Researcher: The target is ribosome-binding factor A from Sedimentisphaeraceae: MLENRRKLRMARIIKEVVSDAIQNHLSDPRIQGFVSVTEVELTPDLRNASVHLSFIPEDTAEITLRAIKHARGHIQTLLAHELNIRFCPIISFHEDLKYKKAGETLKIIEKIADELHKKDAEQNIQDQDTEDIK

The starting design is a 67-residue minibinder: SRARRRVYRAFRRLERALEATRDGGAAELRELAYYLFKIFENAHSPEQYEIVLAYVRPLLRRARELQ

A model of the two together, with the target as the first chain:
Amino acid sequence: MLENRRKLRMARIIKEVVSDAIQNHLSDPRIQGFVSVTEVELTPDLRNASVHLSFIPEDTAEITLRAIKHARGHIQTLLAHELNIRFCPIISFHEDLKYKKAGETLKIIEKIADELHKKDAEQNIQDQDTEDIK
Amino acid sequence: SRARRRVYRAFRRLERALEATRDGGAAELRELAYYLFKIFENAHSPEQYEIVLAYVRPLLRRARELQ
Repeated sequence: MLENRRKLRMARIIKEVVSDAIQNHLSDPRIQGFVSVTEVELTPDLRNASVHLSFIPEDTAEITLRAIKHARGHIQTLLAHELNIRFCPIISFHEDLKYKKAGETLKIIEKIADELHKKDAEQNIQDQDTEDIK
Repeated sequence: SRARRRVYRAFRRLERALEATRDGGAAELRELAYYLFKIFENAHSPEQYEIVLAYVRPLLRRARELQ
């Protein structure tokens, strides 16, 4: 029970630090679209952390994941700087497969919705902010 | 933060539309909405909020069609 709480706190910290690193500290042009850290799994001894990533749109996943893996050492250094250097889990990056199909489906829905609802464009829809009521 | 509030409002509307729909199509849309919401939680720039909103709007439209 107590060791599970320590793992959860560490996983949250790693998620936050790695998310910031990917979003703000990498300049590789192969990093395209929106990358999200969806899960961090730690080994019981806290020596290894698997970082799971989701990609929007999903078709950017292969190229972007490769770029992030290439930057692993840099991200590892940023994480070690934020944590105690004596105790920094070794990180590895993986695509979050449980959401991969969802990402593919969202891409398809986006395309279909644009075509099926073309008549809504004739009404110059829906700036929600222009309809600020009350 | 205004862009963030627009996205959050869109998610609330999607949630309400999905609550009004009980069939199997709604189950898939709920899964997609959950996935997008997790992505939204990690958004922090106007550009990222606009990306999320562009995906939420088609889902909301689809959910309303299932009513």

How does it sit?

Modeller: Its second and third helices form most of the interface. Binder Tyr35, Ile39 and Tyr55 gather around target Ile56, while Leu32, Leu36 and Leu59 meet a target helix around Leu106. In the loop between the two binder helices, His44 hydrogen-bonds to target Gln23, and farther along, binder Arg61 forms a salt bridge with target Asp120. All structures and outcomes here come from computation, not from experiment.

Researcher: True or false: Glu47 to Gln with Ile51 to Phe weakens the binder's predicted hold on the target.

Modeller: False, it is predicted to bind more strongly, and this mutant becomes the running best. Both positions are in the binder's third helix. Ile51 only grazes target Ile56, whereas Phe51 reaches target Phe34, Ile56 and Leu106, and the pose shifts. Position 47 has no steady contact either way. A larger ring filling a hydrophobic patch is a plausible reason, though the paired mutations share the credit.

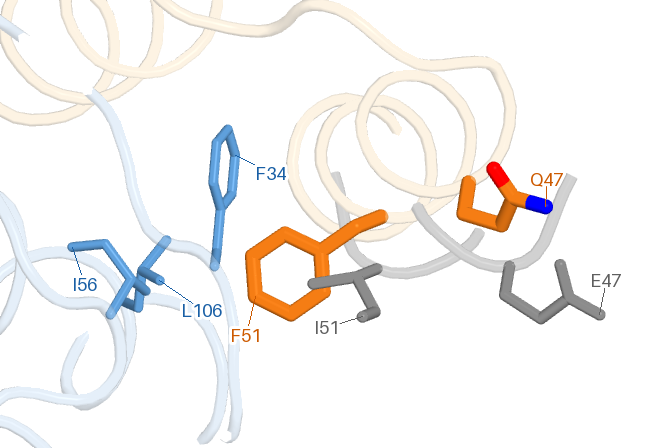
Ile51 to Phe and Glu47 to Gln near target Phe34, Ile56 and Leu106, with old side chains gray, new ones orange and target residues blue. Throughout, dashed lines are the polar contacts of just the one model drawn; the text counts only contacts that most of the models share.

Researcher: Assuming the Ser45 to Val mutant were built, would it beat the running best at binding the target?

Modeller: Most likely yes, by the predictions, so Val45 is carried forward. In the binder's loop, serine makes no lasting contact, but valine rests against target Asp20 and Gln23. Its methyl groups probably cover the carbon portions of those polar side chains. Neighbouring His44 also gains contact with target Lys15 and Ser19.

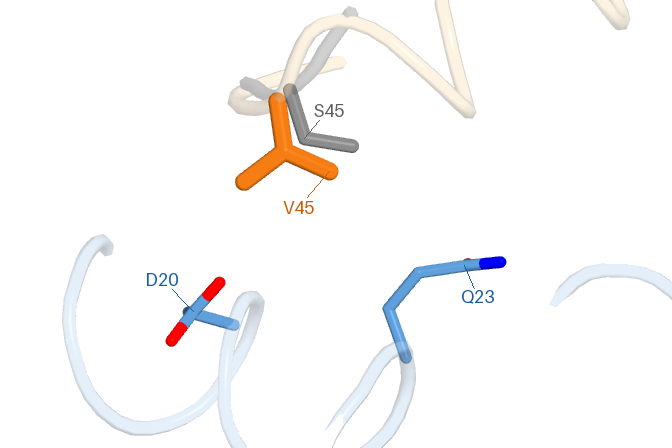
Ser45 to Val beside target Asp20 and Gln23, with the old binder laid onto the new pose.

Researcher: What verdict would you give Lys38 to Pro with Glu65 to Phe?

Modeller: Very unfavourable; predicted binding falls steeply, and the running best stands. Beforehand, binder Lys38 brushes target Tyr99 and Glu65 forms a salt bridge with target Lys119. The mutant cannot be placed reliably, so there are no new contacts to read. Proline may disrupt the second helix, and phenylalanine cannot form the bridge, but the two effects are inseparable here.

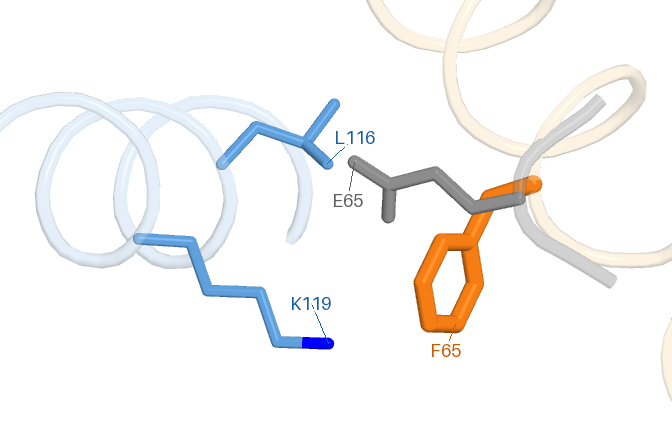
Glu65 to Phe near target Leu116 and Lys119.

Researcher: True or false: Glu65 to Lys alone makes it a weaker binder in the model.

Modeller: True, predicted binding weakens, so Glu65 stays. The salt bridge near the end of the binder's third helix gives way to glancing contact with target Leu116 and Lys119. Placing one positive charge beside another is the likely problem. Binder His44 also loses a hydrogen bond to the backbone of target Val37.

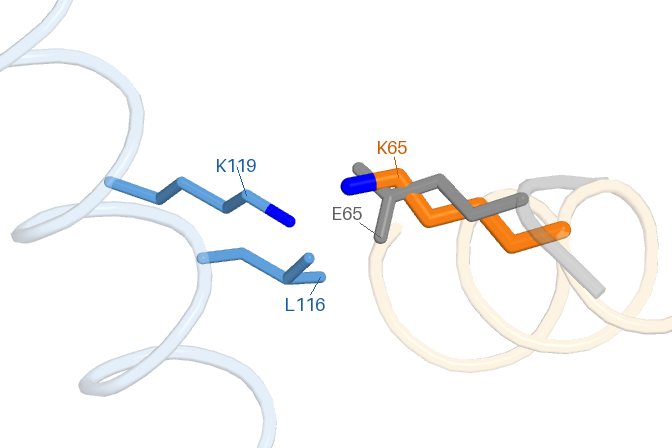
Glu65 to Lys near target Leu116 and Lys119.

Researcher: Would a Tyr35 to Asn mutant outdo the running best?

Modeller: Very likely; the predicted gain is large, and it becomes the running best. From the binder's second helix, tyrosine lies against target Lys101, Ala102 and Thr105, while asparagine touches only Thr105. Some contacts elsewhere disappear too, so the contacts don't explain the gain. Perhaps the bulky ring keeps the helices from settling together comfortably.

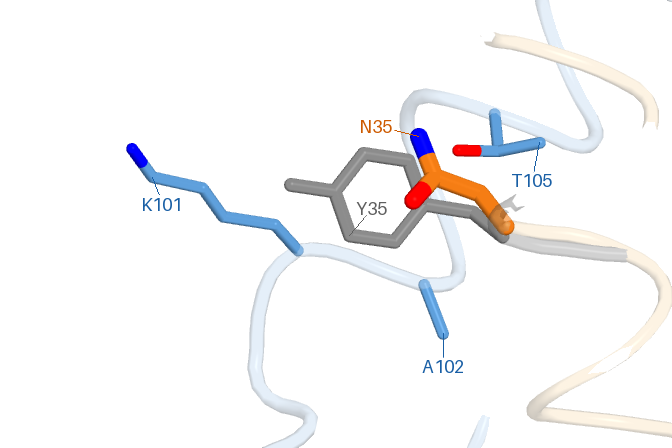
Tyr35 to Asn beside target Lys101, Ala102 and Thr105.

Researcher: What is your verdict on Tyr34 to Gly with His44 to Phe?

Modeller: Unfavourable; predicted binding goes down, and neither is kept. Binder position 34 has no steady contact before or after. His44 sits against target Lys15, Glu16 and Ser19 and hydrogen-bonds to the Val37 backbone. Phenylalanine meets target Arg12, Lys15 and Glu16 but cannot make that bond. That may outweigh a new hydrogen bond from binder Asn35 to target Thr105.

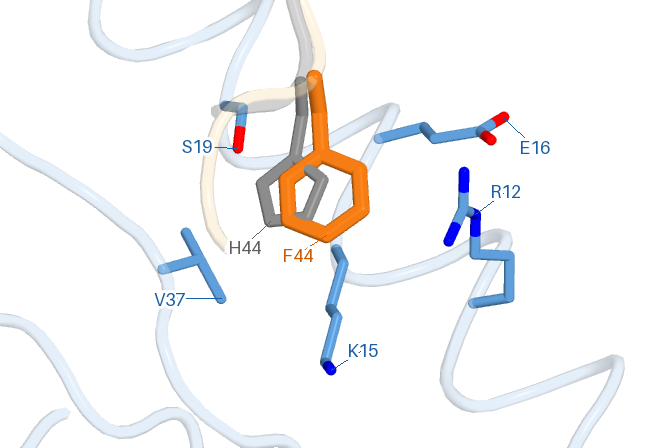
His44 to Phe among target Arg12, Lys15, Glu16, Ser19 and Val37.

Researcher: True or false: Ala43 to Ser lowers predicted binding.

Modeller: True, and by a wide margin, so Ala43 stays. Neither residue makes steady contact with the target, which leaves the loss unexplained by contacts. Serine might alter the shape of the binder loop that presents His44 and Val45, but that is a guess.

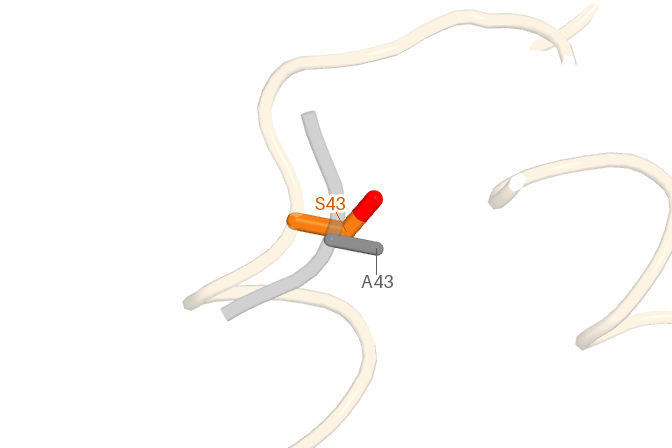
Ala43 to Ser, with no target residue close enough to be drawn.

Researcher: If His44 to Phe were combined with Ala54 to Ser, would that beat the running best?

Modeller: Probably not; it is predicted to fall far short and is dropped. Binder position 54, in the third helix, has no steady contact in either form. Phe44 touches target Lys15 and Ser19, but again lacks the backbone bond. Binder Val45 also loses target Ser19, and Gln47 loses target Gln23, suggesting a loosened loop region.

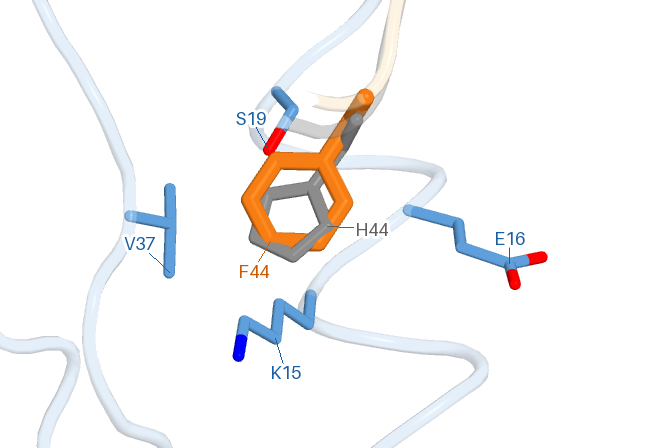
His44 to Phe near target Lys15, Glu16, Ser19 and Val37.

Researcher: And the verdict on His44 to Phe by itself?

Modeller: Strongly unfavourable; predicted binding drops sharply, so His44 remains. Phenylalanine still reaches target Lys15 and Glu16, but gives up Ser19 and the bond to Val37. This mutation alone is therefore enough for a large loss. The site seems to need histidine's ring nitrogens, which let it hydrogen-bond while nestling among polar side chains.

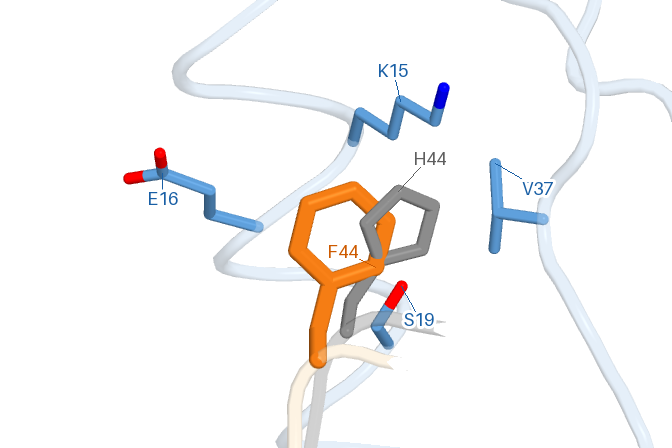
The single His44 to Phe mutation beside target Lys15, Glu16, Ser19 and Val37.

Researcher: True or false: Val45 to Thr with Phe51 to Ile gives a weaker binder in the predictions.

Modeller: True, much weaker, and both are discarded. Binder Val45 covers target Ser19, Asp20 and Gln23, and Phe51 lies against target Phe34 and Leu106. Neither replacement holds a steady contact, and binder His44 loses its backbone bond as well. A more polar residue at 45 and a smaller one at 51 may both contribute, in unknown shares.

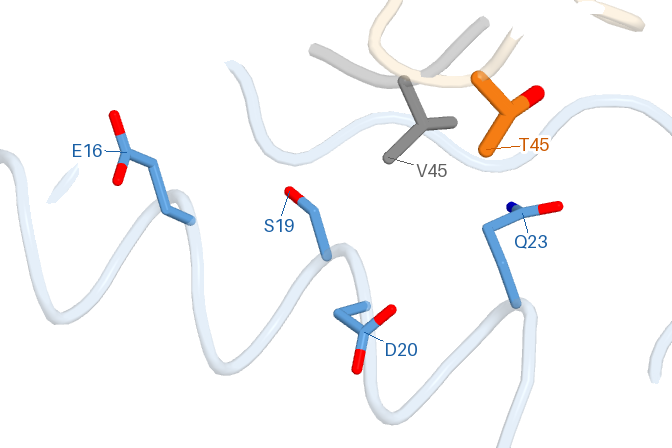
Val45 to Thr near target Glu16, Ser19, Asp20 and Gln23.

Researcher: Assuming Glu65 to Gln were built, would it bind better than the running best?

Modeller: Probably not; they are predicted to be about even, and Glu65 is retained. Glutamine gives up the salt bridge and only skims target Leu116 and Lys119. So the bridge appears dispensable, and the earlier loss with lysine more likely reflects its positive charge.

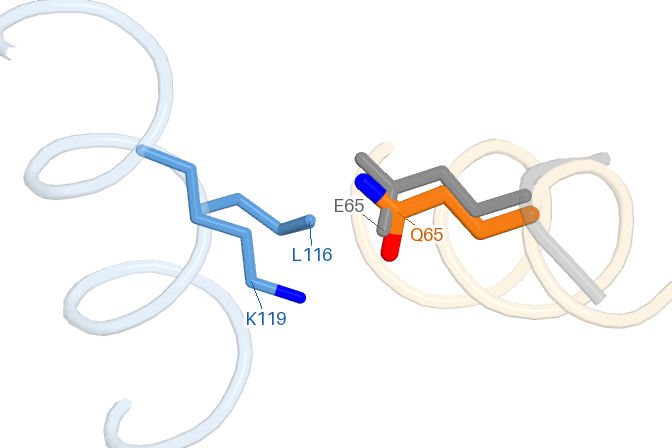
Glu65 to Gln near target Leu116 and Lys119.

Researcher: How would you judge Phe51 to Gly with Tyr55 to Lys?

Modeller: Very unfavourable; predicted binding falls heavily, and the running best is unchanged. Binder Phe51 covers target Phe34 and Leu106, while Tyr55 lies across target Leu106, Ile109 and Glu110 and hydrogen-bonds to that glutamate. No dependable pose emerges for the mutant. Removing both rings probably strips out the hydrophobic centre of the interface, and glycine may also loosen the helix.

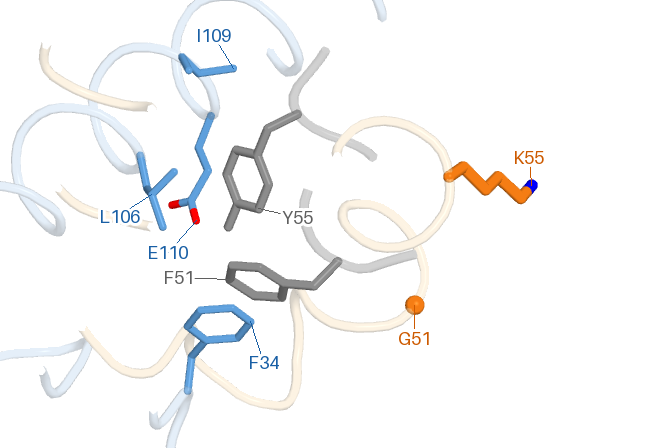
Tyr55 to Lys and Phe51 to Gly near target Phe34, Leu106, Ile109 and Glu110, with the mutant laid onto the earlier design's pose.

Researcher: True or false: Phe51 to Tyr with Tyr55 to Phe weakens modelled binding.

Modeller: True, it is predicted to be far weaker, so neither is adopted. Binder Tyr51 keeps target Leu106 but loses Phe34. Phe55 keeps its neighbours but cannot hydrogen-bond to target Glu110. In effect, a hydroxyl moves from a polar partner to a hydrophobic patch. Either half of that exchange could be costly.

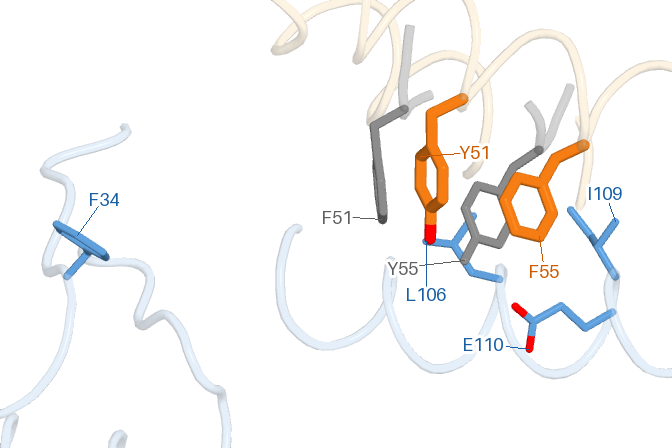
Tyr55 to Phe and Phe51 to Tyr among target Phe34, Leu106, Ile109 and Glu110.

Researcher: Would a mutant pairing Tyr34 to Gly with Ala54 to Ser beat the running best?

Modeller: Most likely yes; predicted binding improves, and it becomes the running best. Neither position has steady target contact before or after, but binder Asn35 gains a hydrogen bond to target Thr105. That bond also appears in the other Gly34 mutant, so removing the tyrosine may help its neighbour settle. Neither mutation is tested alone, however, and the same bond forms in the poorly faring Thr45 and Ile51 mutant, so it guarantees nothing.

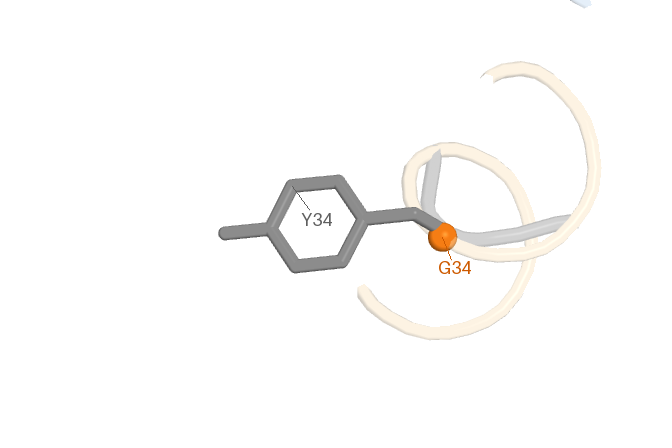
Tyr34 to Gly, with no target residue close enough to be drawn.

Researcher: What verdict would you give Asn42 to Tyr with Arg62 to Thr?

Modeller: Very unfavourable; predicted binding goes far down, and both are dropped. At the end of the binder's second helix, Tyr42 keeps asparagine's contact with target Thr38 and adds a backbone hydrogen bond with target Ser36. In the third helix, Arg62 leans on target Ile112 and forms a salt bridge with Glu115, whereas threonine only grazes target Ile112 and Leu116. The lost bridge is a suspect, though the tyrosine could contribute.

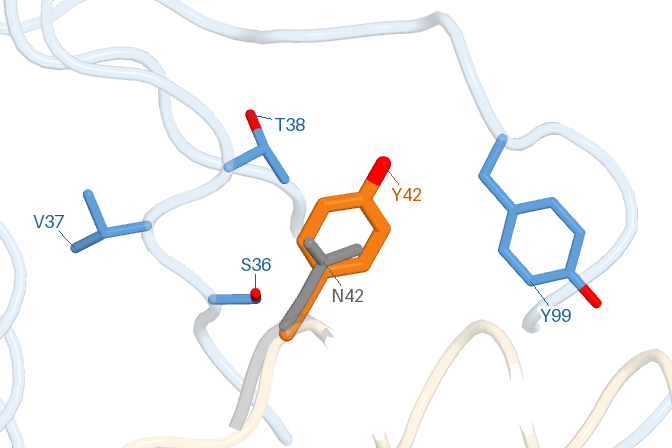
Asn42 to Tyr near target Ser36, Val37, Thr38 and Tyr99.

Researcher: True or false: Arg62 to Asn makes the binder weaker, as modelled.

Modeller: True, predicted binding is much weaker, so Arg62 stays. Asparagine still touches target Ile112 but cannot form the salt bridge with Glu115, and binder Pro58 loses contact with target Ile109. Both short, neutral replacements fit the inference that this site needs arginine's reach and charge.

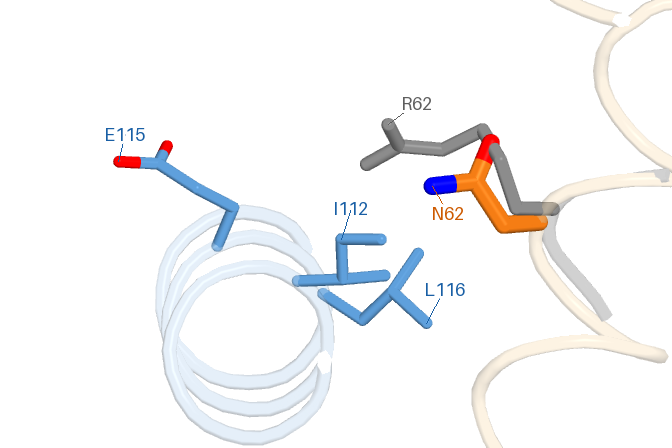
Arg62 to Asn beside target Ile112, Glu115 and Leu116.

Researcher: Which design comes out best overall?

Modeller: The one carrying Tyr34 to Gly, Tyr35 to Asn, Ser45 to Val, Glu47 to Gln, Ile51 to Phe and Ala54 to Ser. It is predicted to bind far better than the start, with a confidently modelled interface. Its sequence is: SRARRRVYRAFRRLERALEATRDGGAAELRELAGNLFKIFENAHVPQQYEFVLSYVRPLLRRARELQ

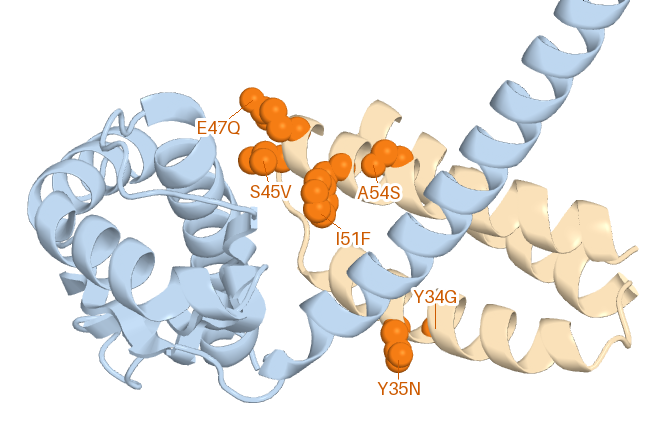
The whole final complex, with the target pale blue, the binder pale orange and side chains that differ from the start as orange spheres.

Researcher: What does this target want from a binder?

Modeller: The predictions favour an aromatic centre, with binder Phe51 against target Phe34 and Leu106, and Tyr55 covering target Leu106 and Ile109 while hydrogen-bonding to Glu110. In the binder's loop, they favour alanine at 43, histidine at 44 to bond with the target's Val37 backbone, and a small hydrophobic valine at 45 against target Ser19, Asp20 and Gln23. Binder position 35 does better with compact asparagine than tyrosine beside target Thr105, and position 62 with long, positive arginine facing target Glu115. Position 65 accepts glutamate or glutamine.

They argue against lysine at 65, serine at 43, phenylalanine at 44 and a short, neutral residue at 62. Removing both central rings or swapping them also fares poorly, as does proline at 38, though that is seen only alongside another mutation.